The target is a family 1 glycosyl transferase from an unclassified Mesorhizobium: MLFIGHLGYPPNVDAAGRLARTILPRIRQALPDAKLVLAGRGPEPPVLALGGLPDVELVEDPESVAPLLSGAHLSIVPLRAGGGTRIKILEAMAWGVPVIATPLAAEGLGLVANDEVLLSASDEGLAAMAVQLSIDAGRRARQRVRAHQAVWARFGPQAIRDAIRIGLALESDGDDDQPSPSTP

The starting nanobody, numbered sequentially along its chain, is: QVQLQESGGGLVQAGGSLRLSCAASGNIFNLIAMGWYRQAPGKERELVAGIILGIITEYADSVKGRFTISRDNAKNTVYLQMNSLKPEDTAVYYCAVALLSGGSGLRVSVYWGQGTQVTVSS

Folding the sequences together gives this model.
Amino acid sequence: MLFIGHLGYPPNVDAAGRLARTILPRIRQALPDAKLVLAGRGPEPPVLALGGLPDVELVEDPESVAPLLSGAHLSIVPLRAGGGTRIKILEAMAWGVPVIATPLAAEGLGLVANDEVLLSASDEGLAAMAVQLSIDAGRRARQRVRAHQAVWARFGPQAIRDAIRIGLALESDGDDDQPSPSTP
Amino acid sequence: QVQLQESGGGLVQAGGSLRLSCAASGNIFNLIAMGWYRQAPGKERELVAGIILGIITEYADSVKGRFTISRDNAKNTVYLQMNSLKPEDTAVYYCAVALLSGGSGLRVSVYWGQGTQVTVSS
Repeated sequence: MLFIGHLGYPPNVDAAGRLARTILPRIRQALPDAKLVLAGRGPEPPVLALGGLPDVELVEDPESVAPLLSGAHLSIVPLRAGGGTRIKILEAMAWGVPVIATPLAAEGLGLVANDEVLLSASDEGLAAMAVQLSIDAGRRARQRVRAHQAVWARFGPQAIRDAIRIGLALESDGDDDQPSPSTP
Repeated sequence: QVQLQESGGGLVQAGGSLRLSCAASGNIFNLIAMGWYRQAPGKERELVAGIILGIITEYADSVKGRFTISRDNAKNTVYLQMNSLKPEDTAVYYCAVALLSGGSGLRVSVYWGQGTQVTVSS
């Protein structure tokens, strides 16, 4: 199970602590082989201490997330505050990694709960969903496909190009009419 | 506020190589995409290469196989390795970053670098 983020940012420090000390132990009651990977830059001392726990791996300042995401069975995002989390959810989904998150972490993405993403506000619910996805390969595979389709349709290359092209047109020098929009 | 630090341009002979870099800093928590556009004199700015969500890469047809985009997530830095350079690659290269803005659906705020001249002599 994978968590990626800035490990000195207080919401991510809280999330890492709850993952390692509360959520993972609950998962391991059902899945004794379950492991947690915490990855990111700038780990504060509380997060560094978590790397010393059994079944927790701390990966400091990874150059690329690709090896971490390609090796992950699921990503869990138990954030209770903060921005930026939306991108981590989308990254995992684009890699075909099933996501379990708090409703706050997934807010504003327009994702379909219990189809594209699994949502719970409680550590107990997050642990239960992690167990459920870990033991049901068919459900993991279906959620992976649904999540990838959603990301591709809404946040993929065509959608990003269209959004950038609109911005470029507003800033362009234009070589046959107006060089750029007039300032008021 | 977002700051972009570009480097790596210059003059090179045809067949040579350059490596561009662009480091993003500031309020970049919602950074969804990074990449490069280029603009030759009298032409429109065109996509050269992009990387979305740290994984989805895209290249203009004219640079496929010669250019490679990569991202260092720890440094929020994107690199463009440009090999086998041709005179038609001569342009100002602009770093672009897209941040996912609020609301549902895809809306992005785009920030542009100041541009880096790349000149390929025959």

All the structures and effects that follow come from computation, and however plausible, none has been measured.

We begin with the binder substitution L53→F in CDR2, where the leucine rests against target L90 and E91. The mutant ranks about level with the start, which remains the parent sequence. The ring also reaches target A94, V151 and F155, and its backbone hydrogen-bonds to target W95. But the pose shifts and binder I32 loses target I87 and I160, so gains and losses may cancel.

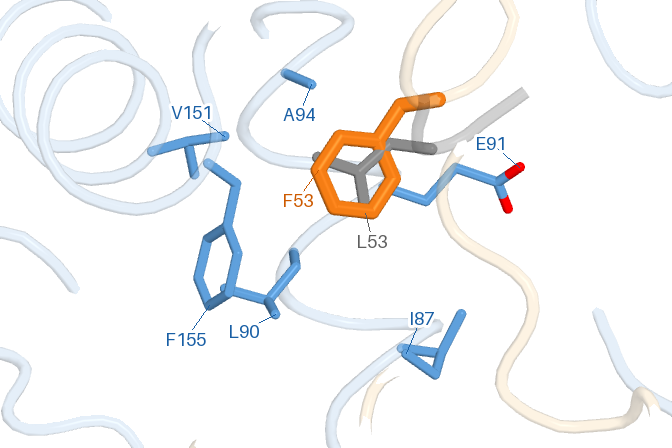
L53→F, with the old side chain in gray, the new one in orange, and target residues including L90, E91 and F155 in blue. Throughout, dashed lines are the polar contacts of just the one model drawn; some don't hold up in repeat predictions, and the text doesn't count them.

L53→I rebranches the same leucine beside target L90 and E91. Predicted binding is essentially unchanged, and we keep leucine. Isoleucine meets the same partners, which suggests that either shape serves here.

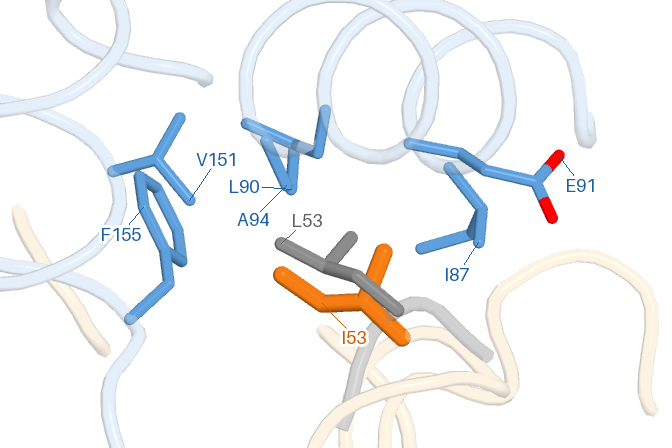
L53→I beside target L90, E91 and A94.

One position earlier, I52→L changes a side chain lying against target P157 and I160. This is a large predicted loss, with no reliable placement of the nanobody, and it is dropped. The two residues are equally large and hydrophobic, so the difference presumably lies in shape.

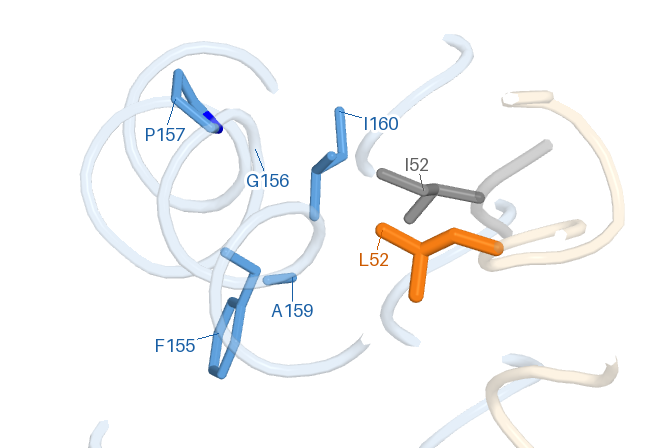
I52→L near target F155, P157 and I160.

In CDR1, F29→D replaces a ring that only grazes target G84 and I87. The mutant outperforms the start in silico and becomes the parent sequence. Aspartate is just as peripheral, so the contacts do not explain the gain. Perhaps a polar group suits this edge better than a hydrophobic ring with little to bury against.

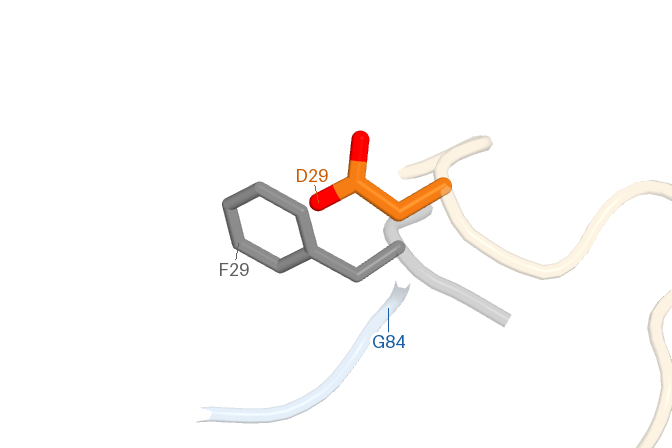
F29→D near target G84.

Now take L53→M, where the leucine currently leans on target L90. The mutant ranks worse, so leucine stays. Methionine keeps that contact and extends to target E91, V151 and F155. Its flexibility may carry a cost, but as with phenylalanine, touching more of the target brings no predicted benefit.

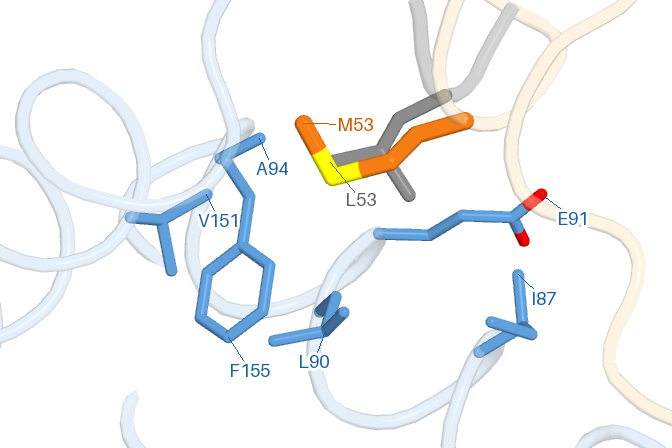
L53→M among target L90, E91, V151 and F155.

I52→L returns in the D29 background, where the isoleucine touches target G156, P157 and I160. It is predicted to bind far more weakly and is set aside. Again no dependable pose emerges, strengthening the inference that this spot is sensitive to side-chain shape.

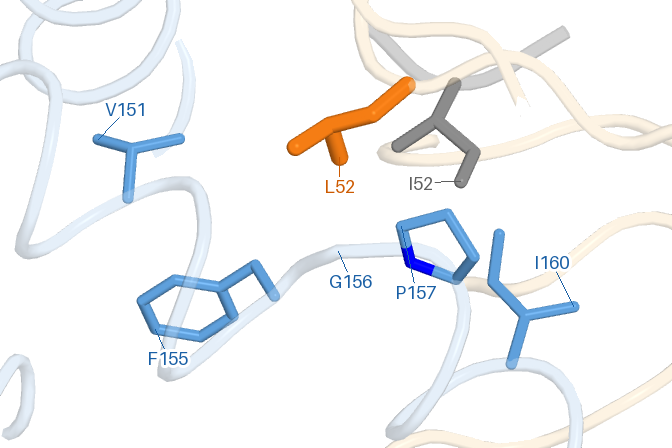
I52→L near target G156, P157 and I160.

N30→P alters a CDR1 asparagine that now just brushes target G84, R86 and I87. The mutant underperforms badly in silico and is not kept. Its binding mode is uncertain, but proline restricts the backbone and removes its amide hydrogen, so it may distort the loop.

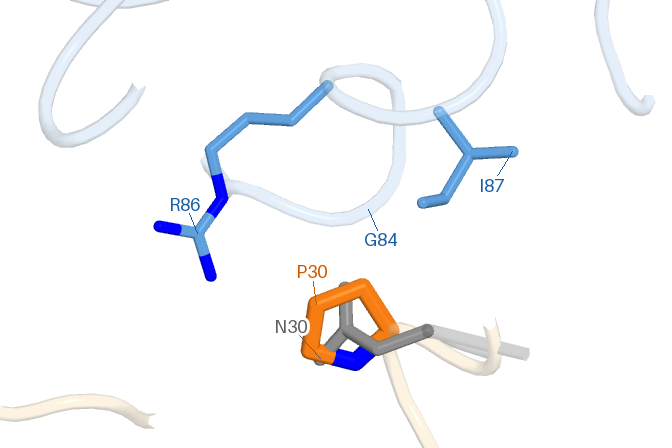
N30→P near target G84, R86 and I87.

E58→D shortens a CDR2 acid that contacts target P157 and R161 and forms a salt bridge with that arginine. The result is a predicted gain, and D58 joins the parent sequence. Aspartate retains the salt bridge and the proline contact, though it no longer lies along the arginine, while binder L100 picks up target R86. The shorter acid may make the same charge pair with less flexibility to give up.

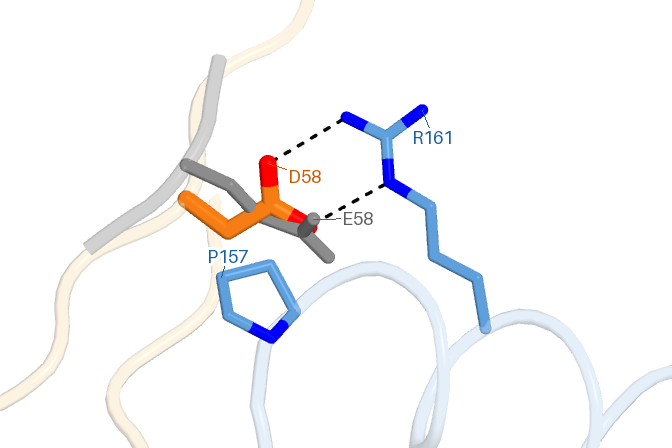
E58→D beside target P157 and R161.

Back in CDR1, I32→T changes a residue nestled against target I87, F155 and I160. This is expected to reduce affinity, and we retain isoleucine. Threonine keeps only F155 of those partners. Despite some new contacts elsewhere, a smaller, more polar side chain probably covers this hydrophobic patch less well.

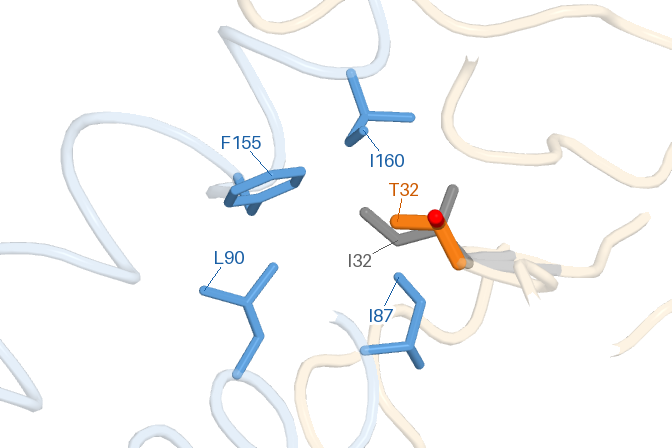
I32→T among target I87, F155 and I160.

In CDR3 we have L100→F. The leucine sits against target R86 and I87, and its backbone hydrogen-bonds to R86. The ranking hardly moves, and the parent sequence stands. Phenylalanine holds I87 but gives up R86, while binder N73 gains a backbone hydrogen bond with target E63, apparently an even trade.

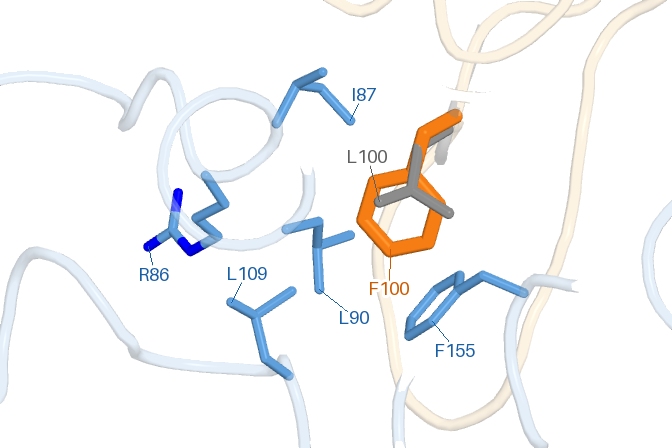
L100→F near target R86, I87 and F155.

The next mutant combines L31→S, L100→Q and V110→W. Binder L31 skims target I87, L100 engages target R86 and I87, and V110 in CDR3 meets target I164. Together they rank much worse and are discarded. No trustworthy pose remains. Polarity at 100 or bulk at 110 could be responsible, but we cannot separate the effects.

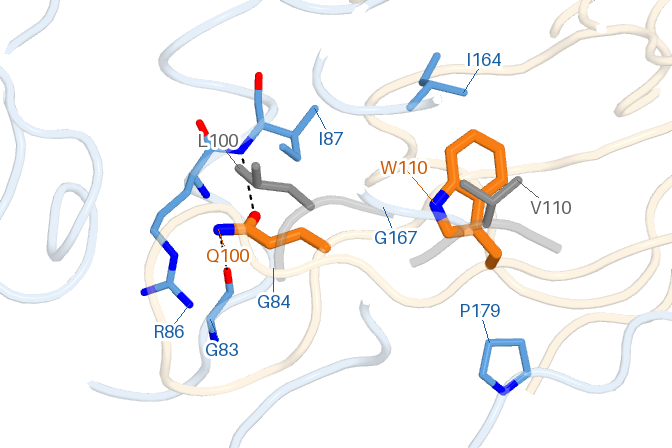
L100→Q and V110→W, with target residues including R86, I87 and I164.

Consider L31→Y, I52→Y and I56→V together. Binder L31 has only its glancing contact with target I87, I52 covers target G156, P157 and I160, and I56 in CDR2 meets target W152 and P157. The combination is a predicted loss and goes no further. Y31 stays marginal, Y52 keeps P157 and I160, and V56 keeps its partners. However, the pose shifts, and binder L53 loses target L90 and E91. The tyrosine at 52 may displace CDR2, although no substitution is isolated here.

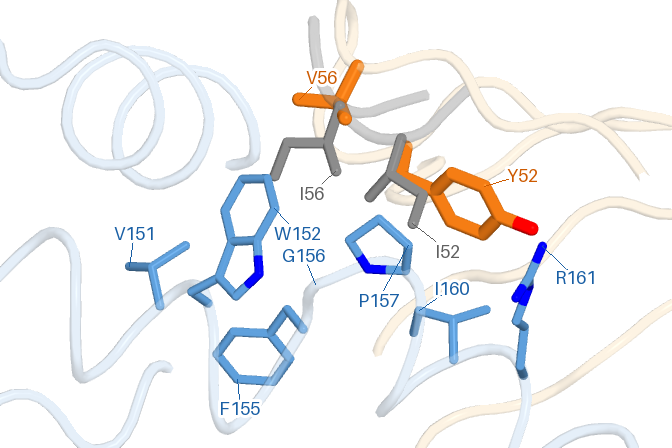
I52→Y and I56→V near target W152, P157 and I160.

Another mutant carries D29→N, L53→R and L106→S. Binder D29 lies at the fringe by target G84 and I87, L53 contacts target L90, E91 and A94, and L106 in CDR3 spans target F155, A159, I160 and A163. Predicted binding is much weaker, and none is adopted. The nanobody cannot be placed with confidence. Making two interface leucines polar plausibly removes important hydrophobic contact, though the blame cannot be assigned to either.

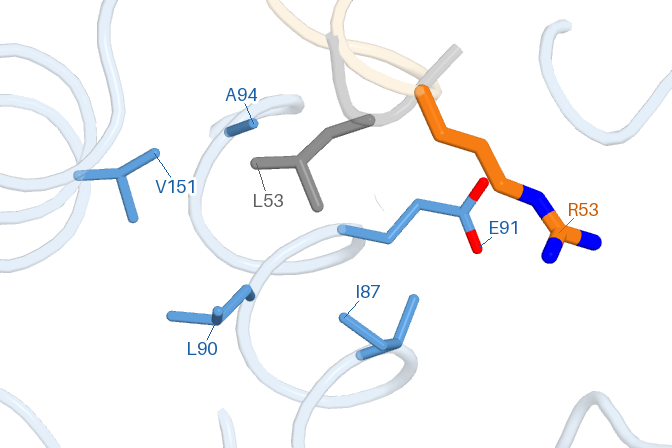
L53→R, laid onto the parent sequence's pose, near target L90, E91 and A94.

Now we combine G54→S, L100→M and G103→T. Binder G54 in CDR2 has no consistent partner, L100 engages target R86 and I87, and G103 in CDR3 grazes target G108. This set is expected to enhance affinity, and all three enter the parent sequence. S54 hydrogen-bonds to target E91 and W95. M100 touches target R86 and I87 and reaches F155, while the backbone hydrogen bond to R86 now comes from binder G102. T103 remains peripheral. The serine's bonds and the methionine's reach are both plausible contributors, but the credit belongs to the set.

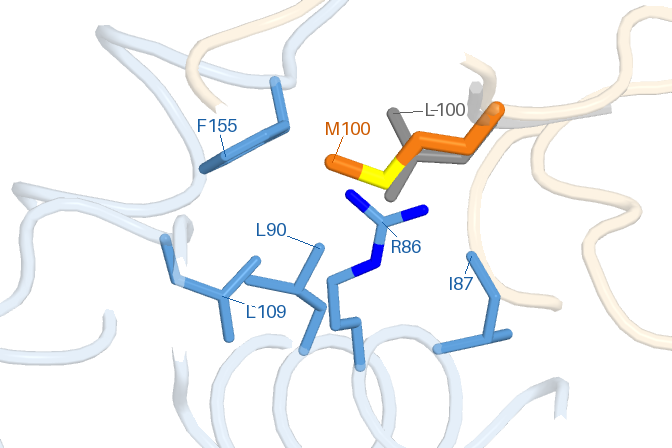
L100→M among target R86, I87 and F155.

Next come I52→L, D58→E and M100→L, the latter two restoring starting residues. Binder I52 touches target G156, P157 and I160, D58 pairs with target R161, and M100 meets target R86, I87 and F155. The mutant ranks far worse and is rejected, with no credible pose. Leucine at 52 did the same alone, so we learn little about the reversions.

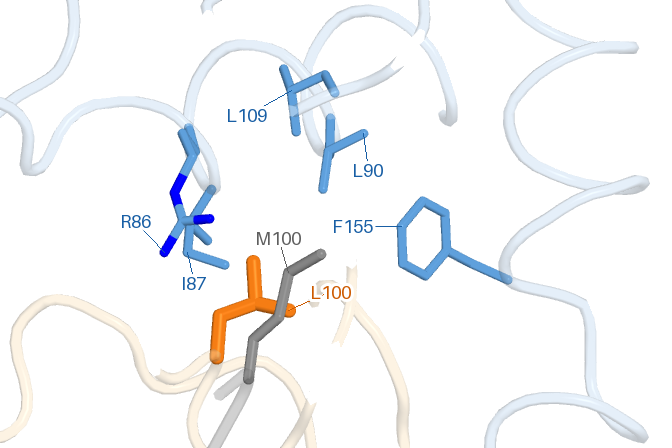
M100→L near target R86, I87 and F155.

M100→G removes the side chain lying across target R86, I87 and F155. The mutant underperforms in silico, so methionine stays. Glycine makes no lasting contact, and binder I32 and L106 lose target I160 and A159, respectively. A sizeable hydrophobic side chain here probably both covers the target and steadies the loop.

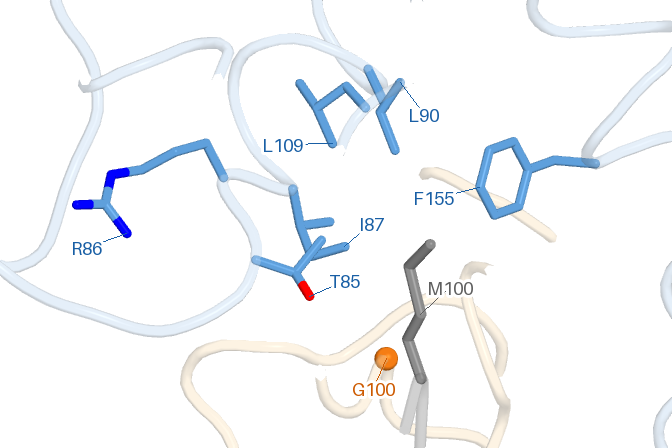
M100→G near target R86, I87 and F155.

Then we have D29→S, D58→E and V108→A. Binder D29 is at the margin near target G84 and I87, D58 contacts target P157 and pairs with R161, and V108 in CDR3 rests on target A163 and I164. We see a large predicted loss, leaving the parent sequence unchanged. S29 stays marginal, and E58 keeps the salt bridge but loses P157. A108 scarcely reaches A163, binder L106 loses target I160 and A163, and G102 loses its hydrogen bond to target R86. A loosened CDR3 is a reasonable explanation, but the other substitutions also undo earlier gains.

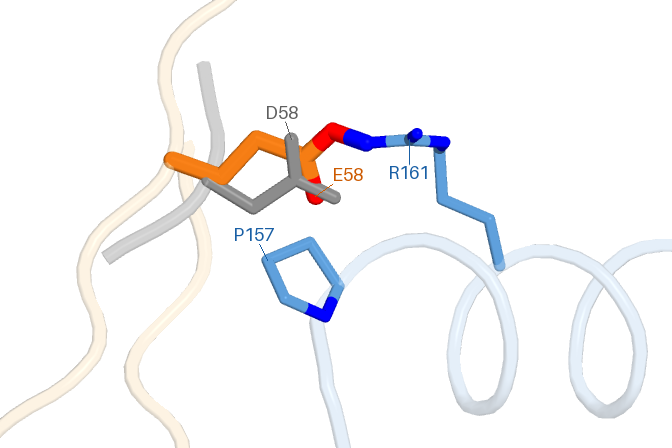
D58→E beside target P157 and R161.

The best design overall carries F29→D, G54→S, E58→D, L100→M and G103→T. It ranks far better than the start, and its predicted interface is a confident one. Its sequence is: QVQLQESGGGLVQAGGSLRLSCAASGNIDNLIAMGWYRQAPGKERELVAGIILSIITDYADSVKGRFTISRDNAKNTVYLQMNSLKPEDTAVYYCAVALMSGTSGLRVSVYWGQGTQVTVSS

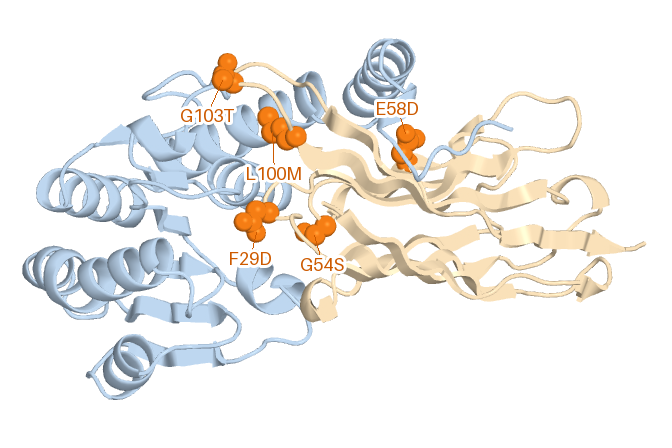
The final complex, with the target in pale blue, the binder in pale orange, and side chains that differ from the start as orange spheres.

So what does this target want? The predictions favor hydrophobic side chains across its largely helical surface. Binder I32 and I52 share target I160, and both are best left as isoleucine. Position 100 wants a substantial hydrophobic residue against target I87, with methionine in the best design. Leucine suffices at 53 beside target L90, and isoleucine or phenylalanine ranked similarly. Binder I55 and I56 cover target W95 and W152, respectively, while L106, V108 and V110 line the stretch from target F155 to I164, although these positions were never varied alone.

Among polar residues, the predictions favor aspartate at 58 facing target R161 and aspartate over phenylalanine at the peripheral position 29. Serine at 54, bonding to target E91 and W95, is supported as part of a set. They argue against leucine at 52, proline at 30, threonine at 32, methionine at 53 and glycine at 100, and more tentatively against shrinking the hydrophobic CDR3 residues or making them polar.